A glutamate lies midway along a helical stretch of the target, its charged side chain set among leucines and alanines. The target is a Type I restriction modification DNA specificity domain-containing protein from Pseudomonadota, and a 63-residue minibinder meets this stretch with its first two helices. All structures and binding outcomes here are computed predictions, not laboratory measurements.

Target sequence: MNTYLSDYVDIQGGHPFRGSIPADPQGNAYALQIRDASPEGIADWAALTRTSLDAYKNIVWLRPGDIVFAARGQNNYALCLDEVPVPAVCSQYFFLLRVKSSALLPGFLAWQMNRQPAQRYFAKHAEGSDQIGIRRGVLEALPIAVPSIEQQQRIADLDKAAHEERKTLQALIHNRELQLDALAFALHNHSTR

Starting binder: MESELELEKEAVKIYRKYWRLLKKLLRDSGKEDLIEKEKKILRKRYKIVITNPELFEEIFEED

Folding the sequences together gives this model.
């Protein structure tokens, strides 16, 4: 008996922008594009392209707990949005996943989709010649595991801690580089005296 | 100098939390035999970024 992603998740396409997203500093929306996100998250929500969606009906706004799945580009990954601090939509290069069952935690699902069994499945079924992508039907048919909520929570907690661990390792390494730059500037200033 | 020590102190809290969650997951999954192997991996990883030896050992202290 197999369990598939579409059994637990409503899958929607991103907002149907036509061509380039028109920048509008007075706009009512922020557009999440592929360049704005990574498996590590969204670095700066305020830096997203601001645009006007006044002419559109039935806008699907991003919410906390939503998963954006990068269906095109170099990597196919899932990002669970713990917060959405601005009114935002995602572009057509994403699928929007909303968990429709209390039996599945969004953070756990995003973790599972980013791990090797799911990633091997996506690599096997990726299509396209210019921008390799995952079709909706491939995403719908992703086999998933749905263990107890308790085990899901433990894994989600560990994954969140791993994300924090990675960010902090990177921050310490970066601070060391800044210290070496400061030393280099000090040596140049001393030499020119 | 104090800024570096404070950064390492905050990082140690995060690394200690990660290590405790990993140990718990390994125990709950019946994989207690991997705890020492994973500890060895993490010690190598964190030695790169935690230079204060007392803070480094705090990561792995038992409760």
């Amino acid at each position: 008996m197999n369990t598939y992603l579409s059994d637990y998740v409503d899958i929607q396409g991103g907002h149907p922008f036509r061509g380039s997203i028109p920048a509008d500093p007075q706009g009512n929306a922020y557009a999440l594009q592929i360049r704005d996100a990574s498996p590590e998250g969204i670095a700066d929500w305020a830096a997203l392209t601001r645009t006007s969606l006044d002419a559109y009906k039935n806008i699907v706004w991003l919410r906390p707990g939503d998963i954006v799945f990068a269906a095109r580009g170099q990597n196919n990954y899932a990002l669970c949005l713990d917060e959405v601090p601005v009114p935002a939509v995602c572009s057509q290069y994403f699928f929007l996943l909303r968990v429709k069952s209390s039996a599945l935690l969004p953070g756990f699902l995003a973790w599972q989709m980013n791990r090797q069994p799911a990633q091997r499945y996506f690599a096997k079924h990726a299509e396209g010649s210019d921008q390799i992508g995952i079709r909706r039907g491939v995403l719908e048919a992703l086999p998933i595991a749905v263990p107890s909520i308790e085990q899901q929570q433990r894994i989600a907690d560990l994954d969140k801690a791993a994300h924090e661990e990675r960010k902090t390792l990177q921050a310490l390494i970066h601070n060391r580089e800044l210290q070496l730059d400061a030393l280099a500037f000090a040596l140049h200033n001393h030499s020119t005296r | 100098m104090e800024s570096e020590l404070e950064l390492e102190k905050e990082a140690v809290k995060i690394y200690r939390k990660y290590w405790r969650l990993l140990k718990k997951l390994l125990r709950d999954s019946g994989k207690e035999d991997l705890i020492e192997k994973e500890k060895k991996i993490l010690r190598k990883r964190y030695k790169i970024v935690i230079t204060n030896p007392e803070l480094f050992e705090e990561i792995f202290e038992e409760d």

Each step makes replacements in the baseline, the best binder so far. Residues numbered up to 63 are the binder's, and all higher numbers, including that glutamate, Glu165, are the target's.

## Step 1: L7V and Y18N

On helix 1, Leu7 rests against the target's Asn175, while Tyr18 lies across Leu158, Ala161, Ala162 and Glu165. The predicted outcome of L7V with Y18N is a large loss of binding. No reliable pose emerges. Both side chains shrink, so lost packing is plausible, but their effects cannot be separated.

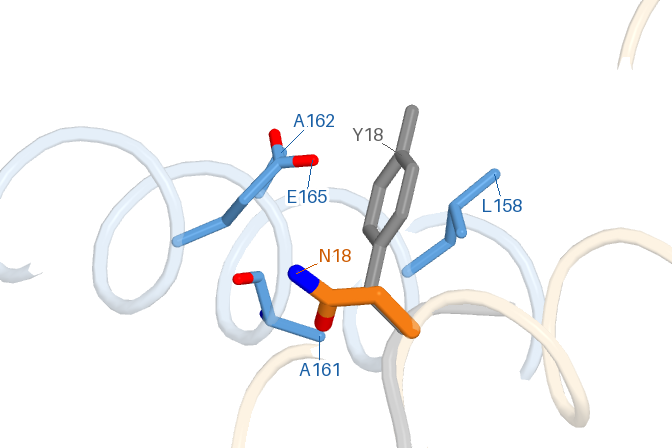
Y18N laid onto the earlier pose near Leu158, Ala161, Ala162 and Glu165, with the old side chain gray, the new one orange and target residues blue. In every panel, a dashed line is a polar contact in that particular model; the text follows the consensus of the predictions, so the two can differ.

## Step 2: L21I and D28S

Further along helix 1, Leu21 touches Asp157 and Leu158, and Asp28 forms a salt bridge with Arg154. The binder bearing L21I and D28S is predicted to stick less well than the baseline. Its placement is uncertain, leaving no contacts to explain the loss or assign it to either replacement.

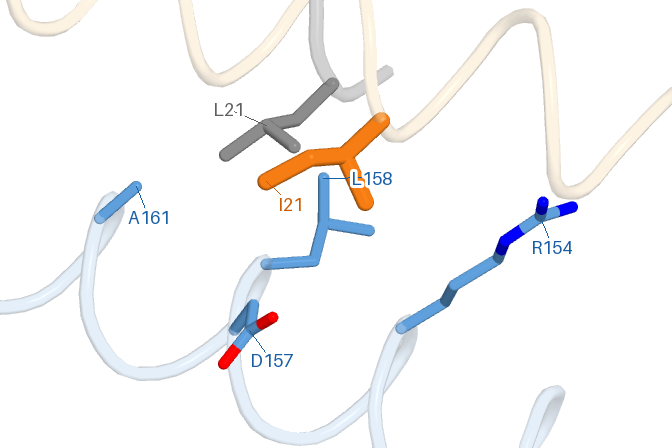
L21I beside the target's Arg154, Asp157, Leu158 and Ala161.

## Step 3: Y46G

Tyr46, on helix 2, leans on Glu165 and hydrogen-bonds to it. With Y46G, predicted binding weakens sharply, and no convincing complex forms. Glycine removes both ring and hydroxyl, which probably leaves the glutamate less well held and may also loosen the helix.

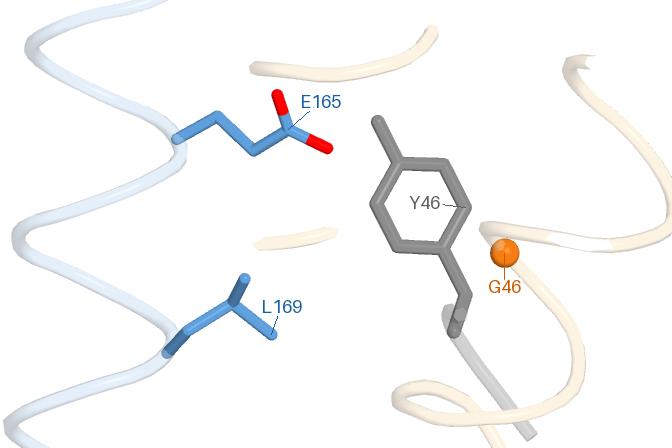
Y46G with the target's Glu165 and Leu169.

## Step 4: I14V and S29E

Ile14 sits against Glu164 and Thr168, whereas Ser29, also on helix 1, has no lasting contact with the target. The computed result of I14V with S29E is better engagement, and this becomes the baseline.

Val14 keeps the old neighbors and adds Glu165, Glu29 hydrogen-bonds to Gln151, and the binder's Val49 gains a backbone hydrogen bond to Arg176. The smaller valine may let the helices settle together, or the longer glutamate may extend the interface; either could account for the gain.

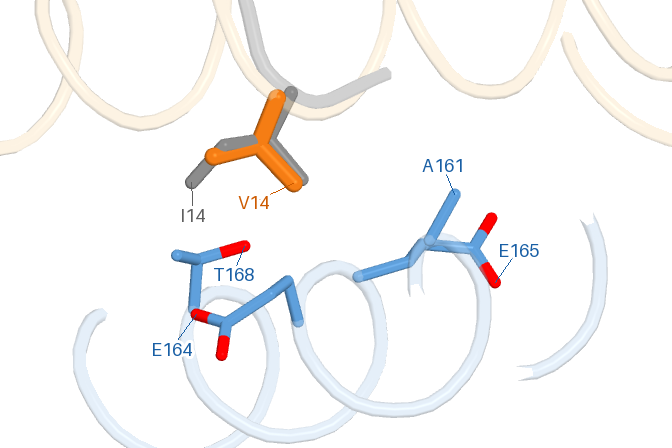
I14V among the target's Ala161, Glu164, Glu165 and Thr168.

## Step 5: V14T and R45I

Val14 touches Glu164, Glu165 and Thr168. From helix 2, Arg45 makes a salt bridge with Glu165 and lies against Leu169. The binder bearing V14T and R45I is expected to hold far more weakly than the baseline, and it cannot be placed reliably. Threonine brings a hydroxyl into a packed position and isoleucine cannot pair with a charge, so both are suspects.

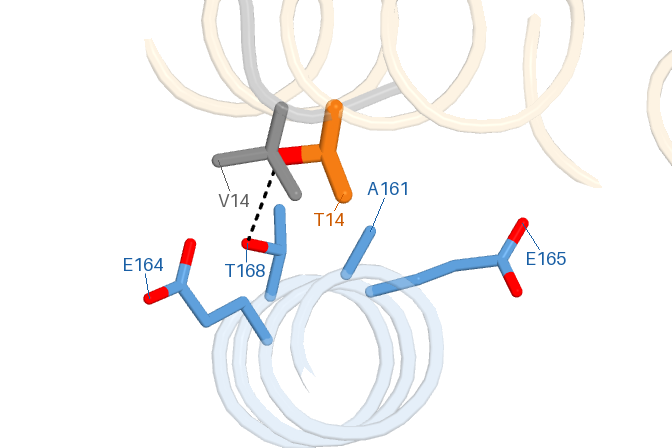
V14T facing the target's Ala161, Glu164, Glu165 and Thr168.

## Step 6: V14K and Y15R

Val14 again starts against Glu164, Glu165 and Thr168. Its neighbor Tyr15 covers Glu165, Thr168 and Leu169, hydrogen-bonding to Thr168 and the Leu169 backbone. With V14K and Y15R, modelled binding weakens.

Lys14 touches Glu164 and Glu165, and Arg15 forms a salt bridge with Glu165 but drops the tyrosine's other partners. Arg45 loses its own bridge and its Leu169 contact, and Tyr18 leaves Glu165. The new charges seem to displace an existing arrangement, and added packing elsewhere (Glu4 with Arg176, Leu7 with Ala171 and Leu172) does not compensate.

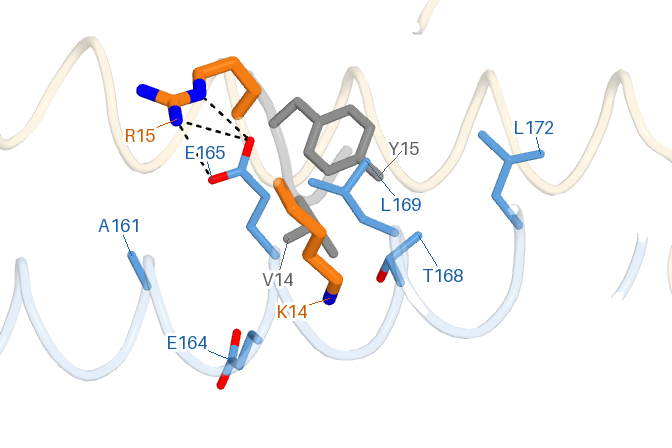
Y15R and V14K with target residues including Glu164, Glu165, Thr168 and Leu169.

## Step 7: Y18I and Y46K

Tyr18 spans the patch from Leu158 to Glu165, and Tyr46 hydrogen-bonds to that glutamate from helix 2. The predicted effect of Y18I with Y46K is a large loss. There is no trustworthy pose, but the missing rings are a likely cause, and lysine's positive charge does not rescue the pair.

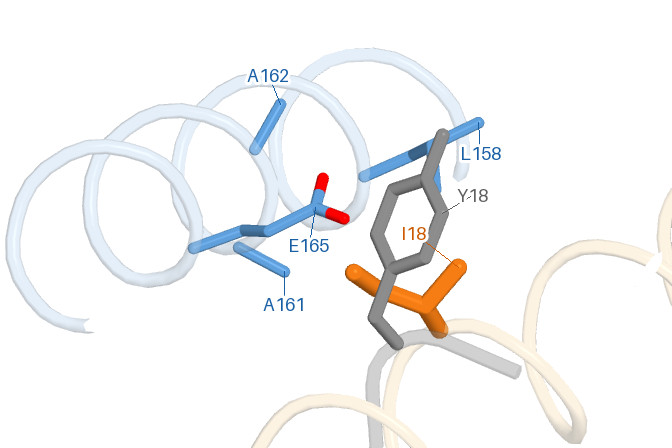
Y18I over the target's Leu158, Ala161, Ala162 and Glu165.

## Step 8: Y46N

Here Tyr46, which lies against Glu165 and hydrogen-bonds to it, changes alone. The Y46N binder is predicted to stick far worse than the baseline, with no well-defined bound position. Asparagine can donate a hydrogen bond but is much shorter. Taken with glycine, it suggests that this position needs tyrosine's reach and bulk.

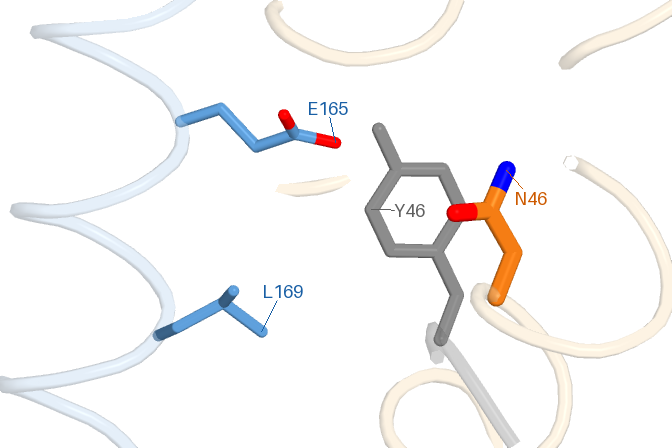
Y46N near the target's Glu165 and Leu169.

## Step 9: L7M

Leu7, early in helix 1, contacts Asn175. With L7M, predicted binding improves, and the replacement is carried forward.

Met7 keeps Asn175 and also reaches Leu172, although the backbone hydrogen bond from Val49 to Arg176 disappears. The longer, flexible side chain probably helps by covering more of the target's hydrophobic surface.

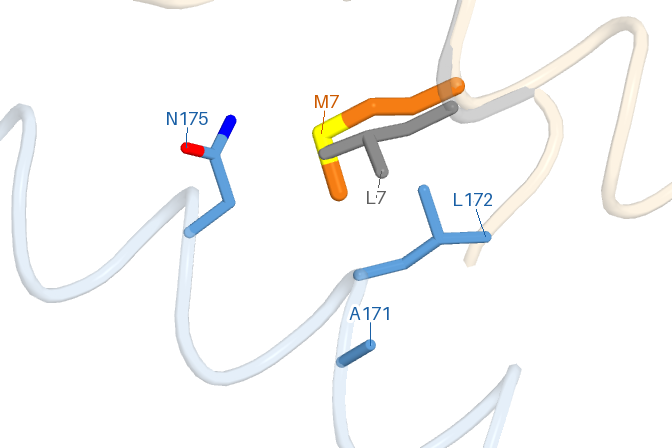
L7M alongside the target's Ala171, Leu172 and Asn175.

## Step 10: L21P and L22H

Leu21 and Leu22 of helix 1 both meet Leu158, and Leu21 also touches Asp157. The computed outcome of L21P with L22H is a severe loss of engagement, with no dependable pose. Proline tends to break a helix and histidine puts a polar ring beside a hydrophobic partner, so either or both may be responsible.

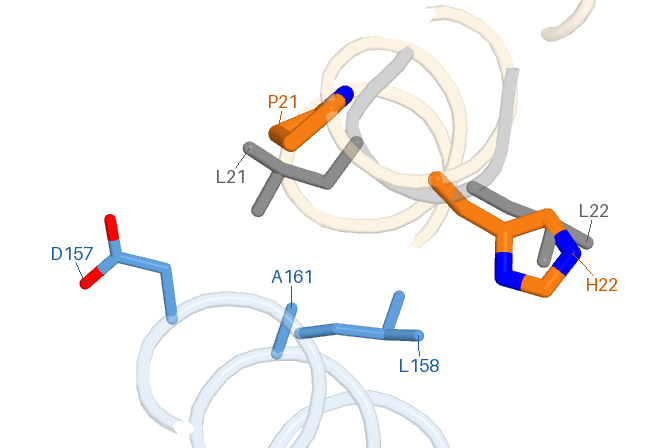
L21P and L22H laid onto the earlier pose, with the target's Asp157, Leu158 and Ala161.

## Step 11: M1S and D28S

Met1, in the loop that begins the chain, only grazes Gln179, while Asp28 pairs with Arg154. The binder bearing M1S and D28S is predicted to stick better than the baseline and takes its place.

Ser1 makes no persistent contact. Ser28 stays against Arg154 and hydrogen-bonds to both it and Gln151, and Tyr15 gains contact with Leu172. These bonds make Ser28 the likelier contributor, though it is not tested alone. The result also casts suspicion on L21I in step 2, allowing for the different baseline.

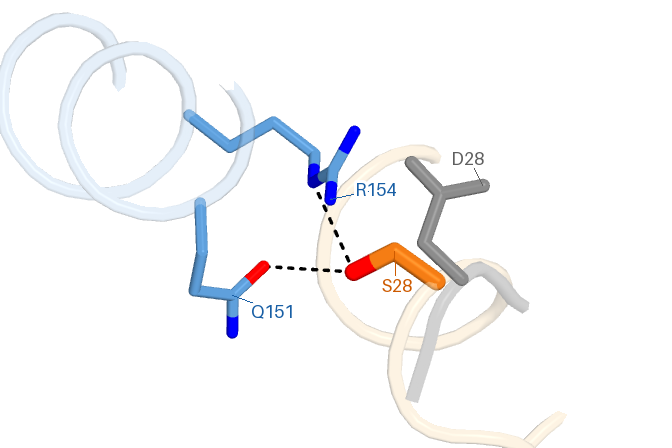
D28S with the target's Gln151 and Arg154.

## Step 12: L21M and S28Y

Leu21 lies on Asp157 and Leu158, and Ser28 bonds to Gln151 and Arg154. With L21M and S28Y, computed binding weakens greatly.

Met21 keeps the leucine's partners. Tyr28 hydrogen-bonds to Ser148 and touches Glu150, Gln151 and Arg154, but the serine's hydrogen bonds are gone and the binder's Lys24 parts from Arg154. The ring may crowd this end of the site, although a cost from methionine cannot be excluded.

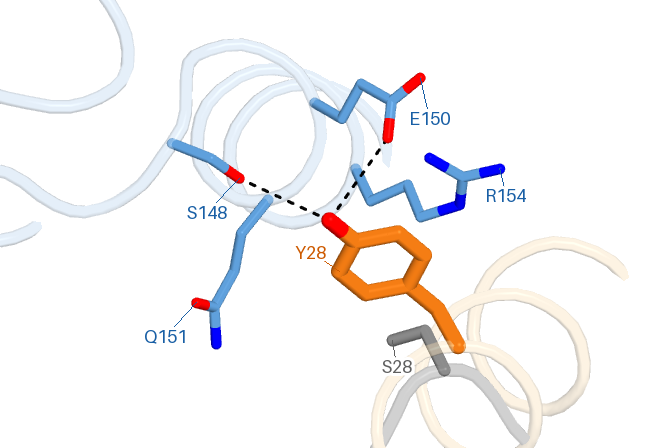
S28Y among the target's Ser148, Glu150, Gln151 and Arg154.

## Step 13: Y18W

Tyr18 lies over the small side chains of Ala161 and Ala162, between Leu158 and Glu165. The predicted consequence of Y18W is a large loss, and the binder finds no clear position. Being aromatic is apparently not enough: tryptophan may be too wide for this patch, and it lacks tyrosine's hydroxyl.

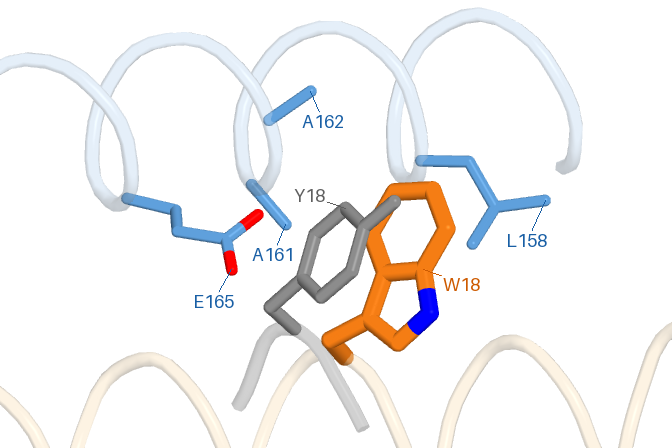
Y18W by the target's Leu158, Ala161, Ala162 and Glu165.

## Step 14: I48K and E58M

Ile48, on helix 2, makes a backbone hydrogen bond to Arg176, and Glu58, on helix 3, has no regular target partner. The binder bearing I48K and E58M is expected to stick about as well as the baseline, which is retained. Lys48 keeps the bond and Met58 stays out of the interface, so presumably neither side chain matters much to it.

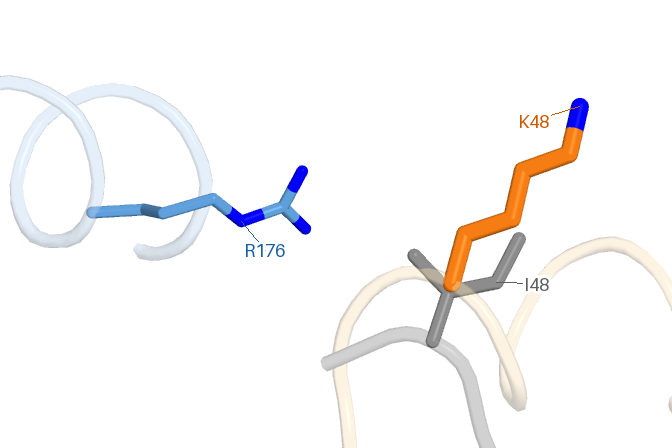
I48K next to the target's Arg176.

## Step 15: Y18F and R45M

Tyr18 covers Leu158, Ala161, Ala162 and Glu165, while Arg45 bridges to Glu165 and touches Leu169. With Y18F and R45M, predicted binding falls steeply.

Phe18 keeps the same neighbors and Met45 still touches Leu169, but the salt bridge is gone. Tyr46 loses Leu169, while Val14 gains packing and Tyr15 a hydrogen bond with Thr168. An enclosed glutamate without its countercharge is a likely explanation, though the missing Tyr18 hydroxyl may also matter.

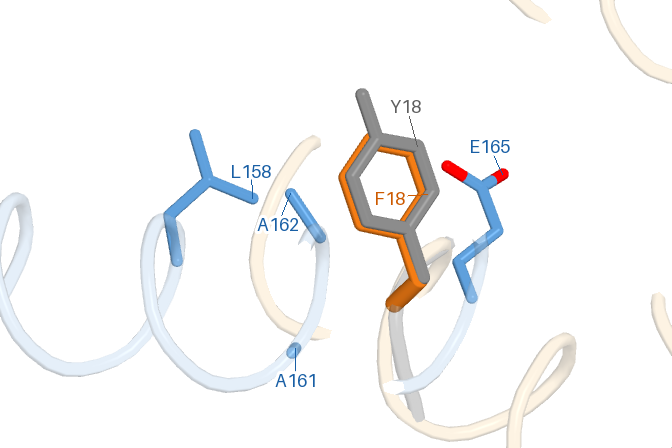
Y18F against the target's Leu158, Ala161, Ala162 and Glu165.

## What the target favors

The best design is the one from step 11, carrying M1S, L7M, I14V, D28S and S29E. It is predicted to bind far better than the start, with a confidently modelled interface.

Final binder: SESELEMEKEAVKVYRKYWRLLKKLLRSEGKEDLIEKEKKILRKRYKIVITNPELFEEIFEED

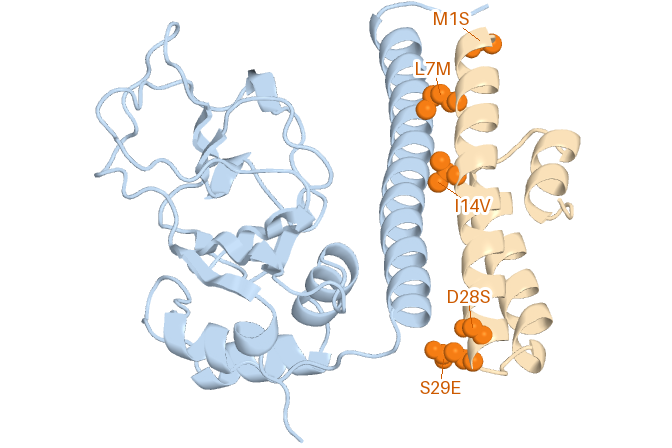
The final complex, with the target pale blue, the binder pale orange and side chains that differ from the start as orange spheres.

The predictions favor a binder that surrounds the target's Glu165 with Tyr15, Tyr18 and Tyr46 and answers its charge with Arg45. The evidence is most direct for Tyr18 and Tyr46, where single replacements are very costly; Tyr15 and Arg45 change only alongside other residues.

Around that center, the best design uses hydrophobic side chains: a compact valine at 14, leucines at 21, 22 and 25 against Leu158, methionine at 7 reaching Leu172, and Val49 over Leu169, Leu172 and Ile173. The ends are polar, with Ser28 bonding to Gln151 and Arg154, Glu29 to Gln151, and Glu4 to Gln179.

The predictions argue against shrinking Tyr46 or enlarging Tyr18. Less directly, the paired replacements warn against shrinking Tyr18, removing the charge at 45, adding positive charges at 14 and 15, putting proline within helix 1, or placing a bulky ring at 28.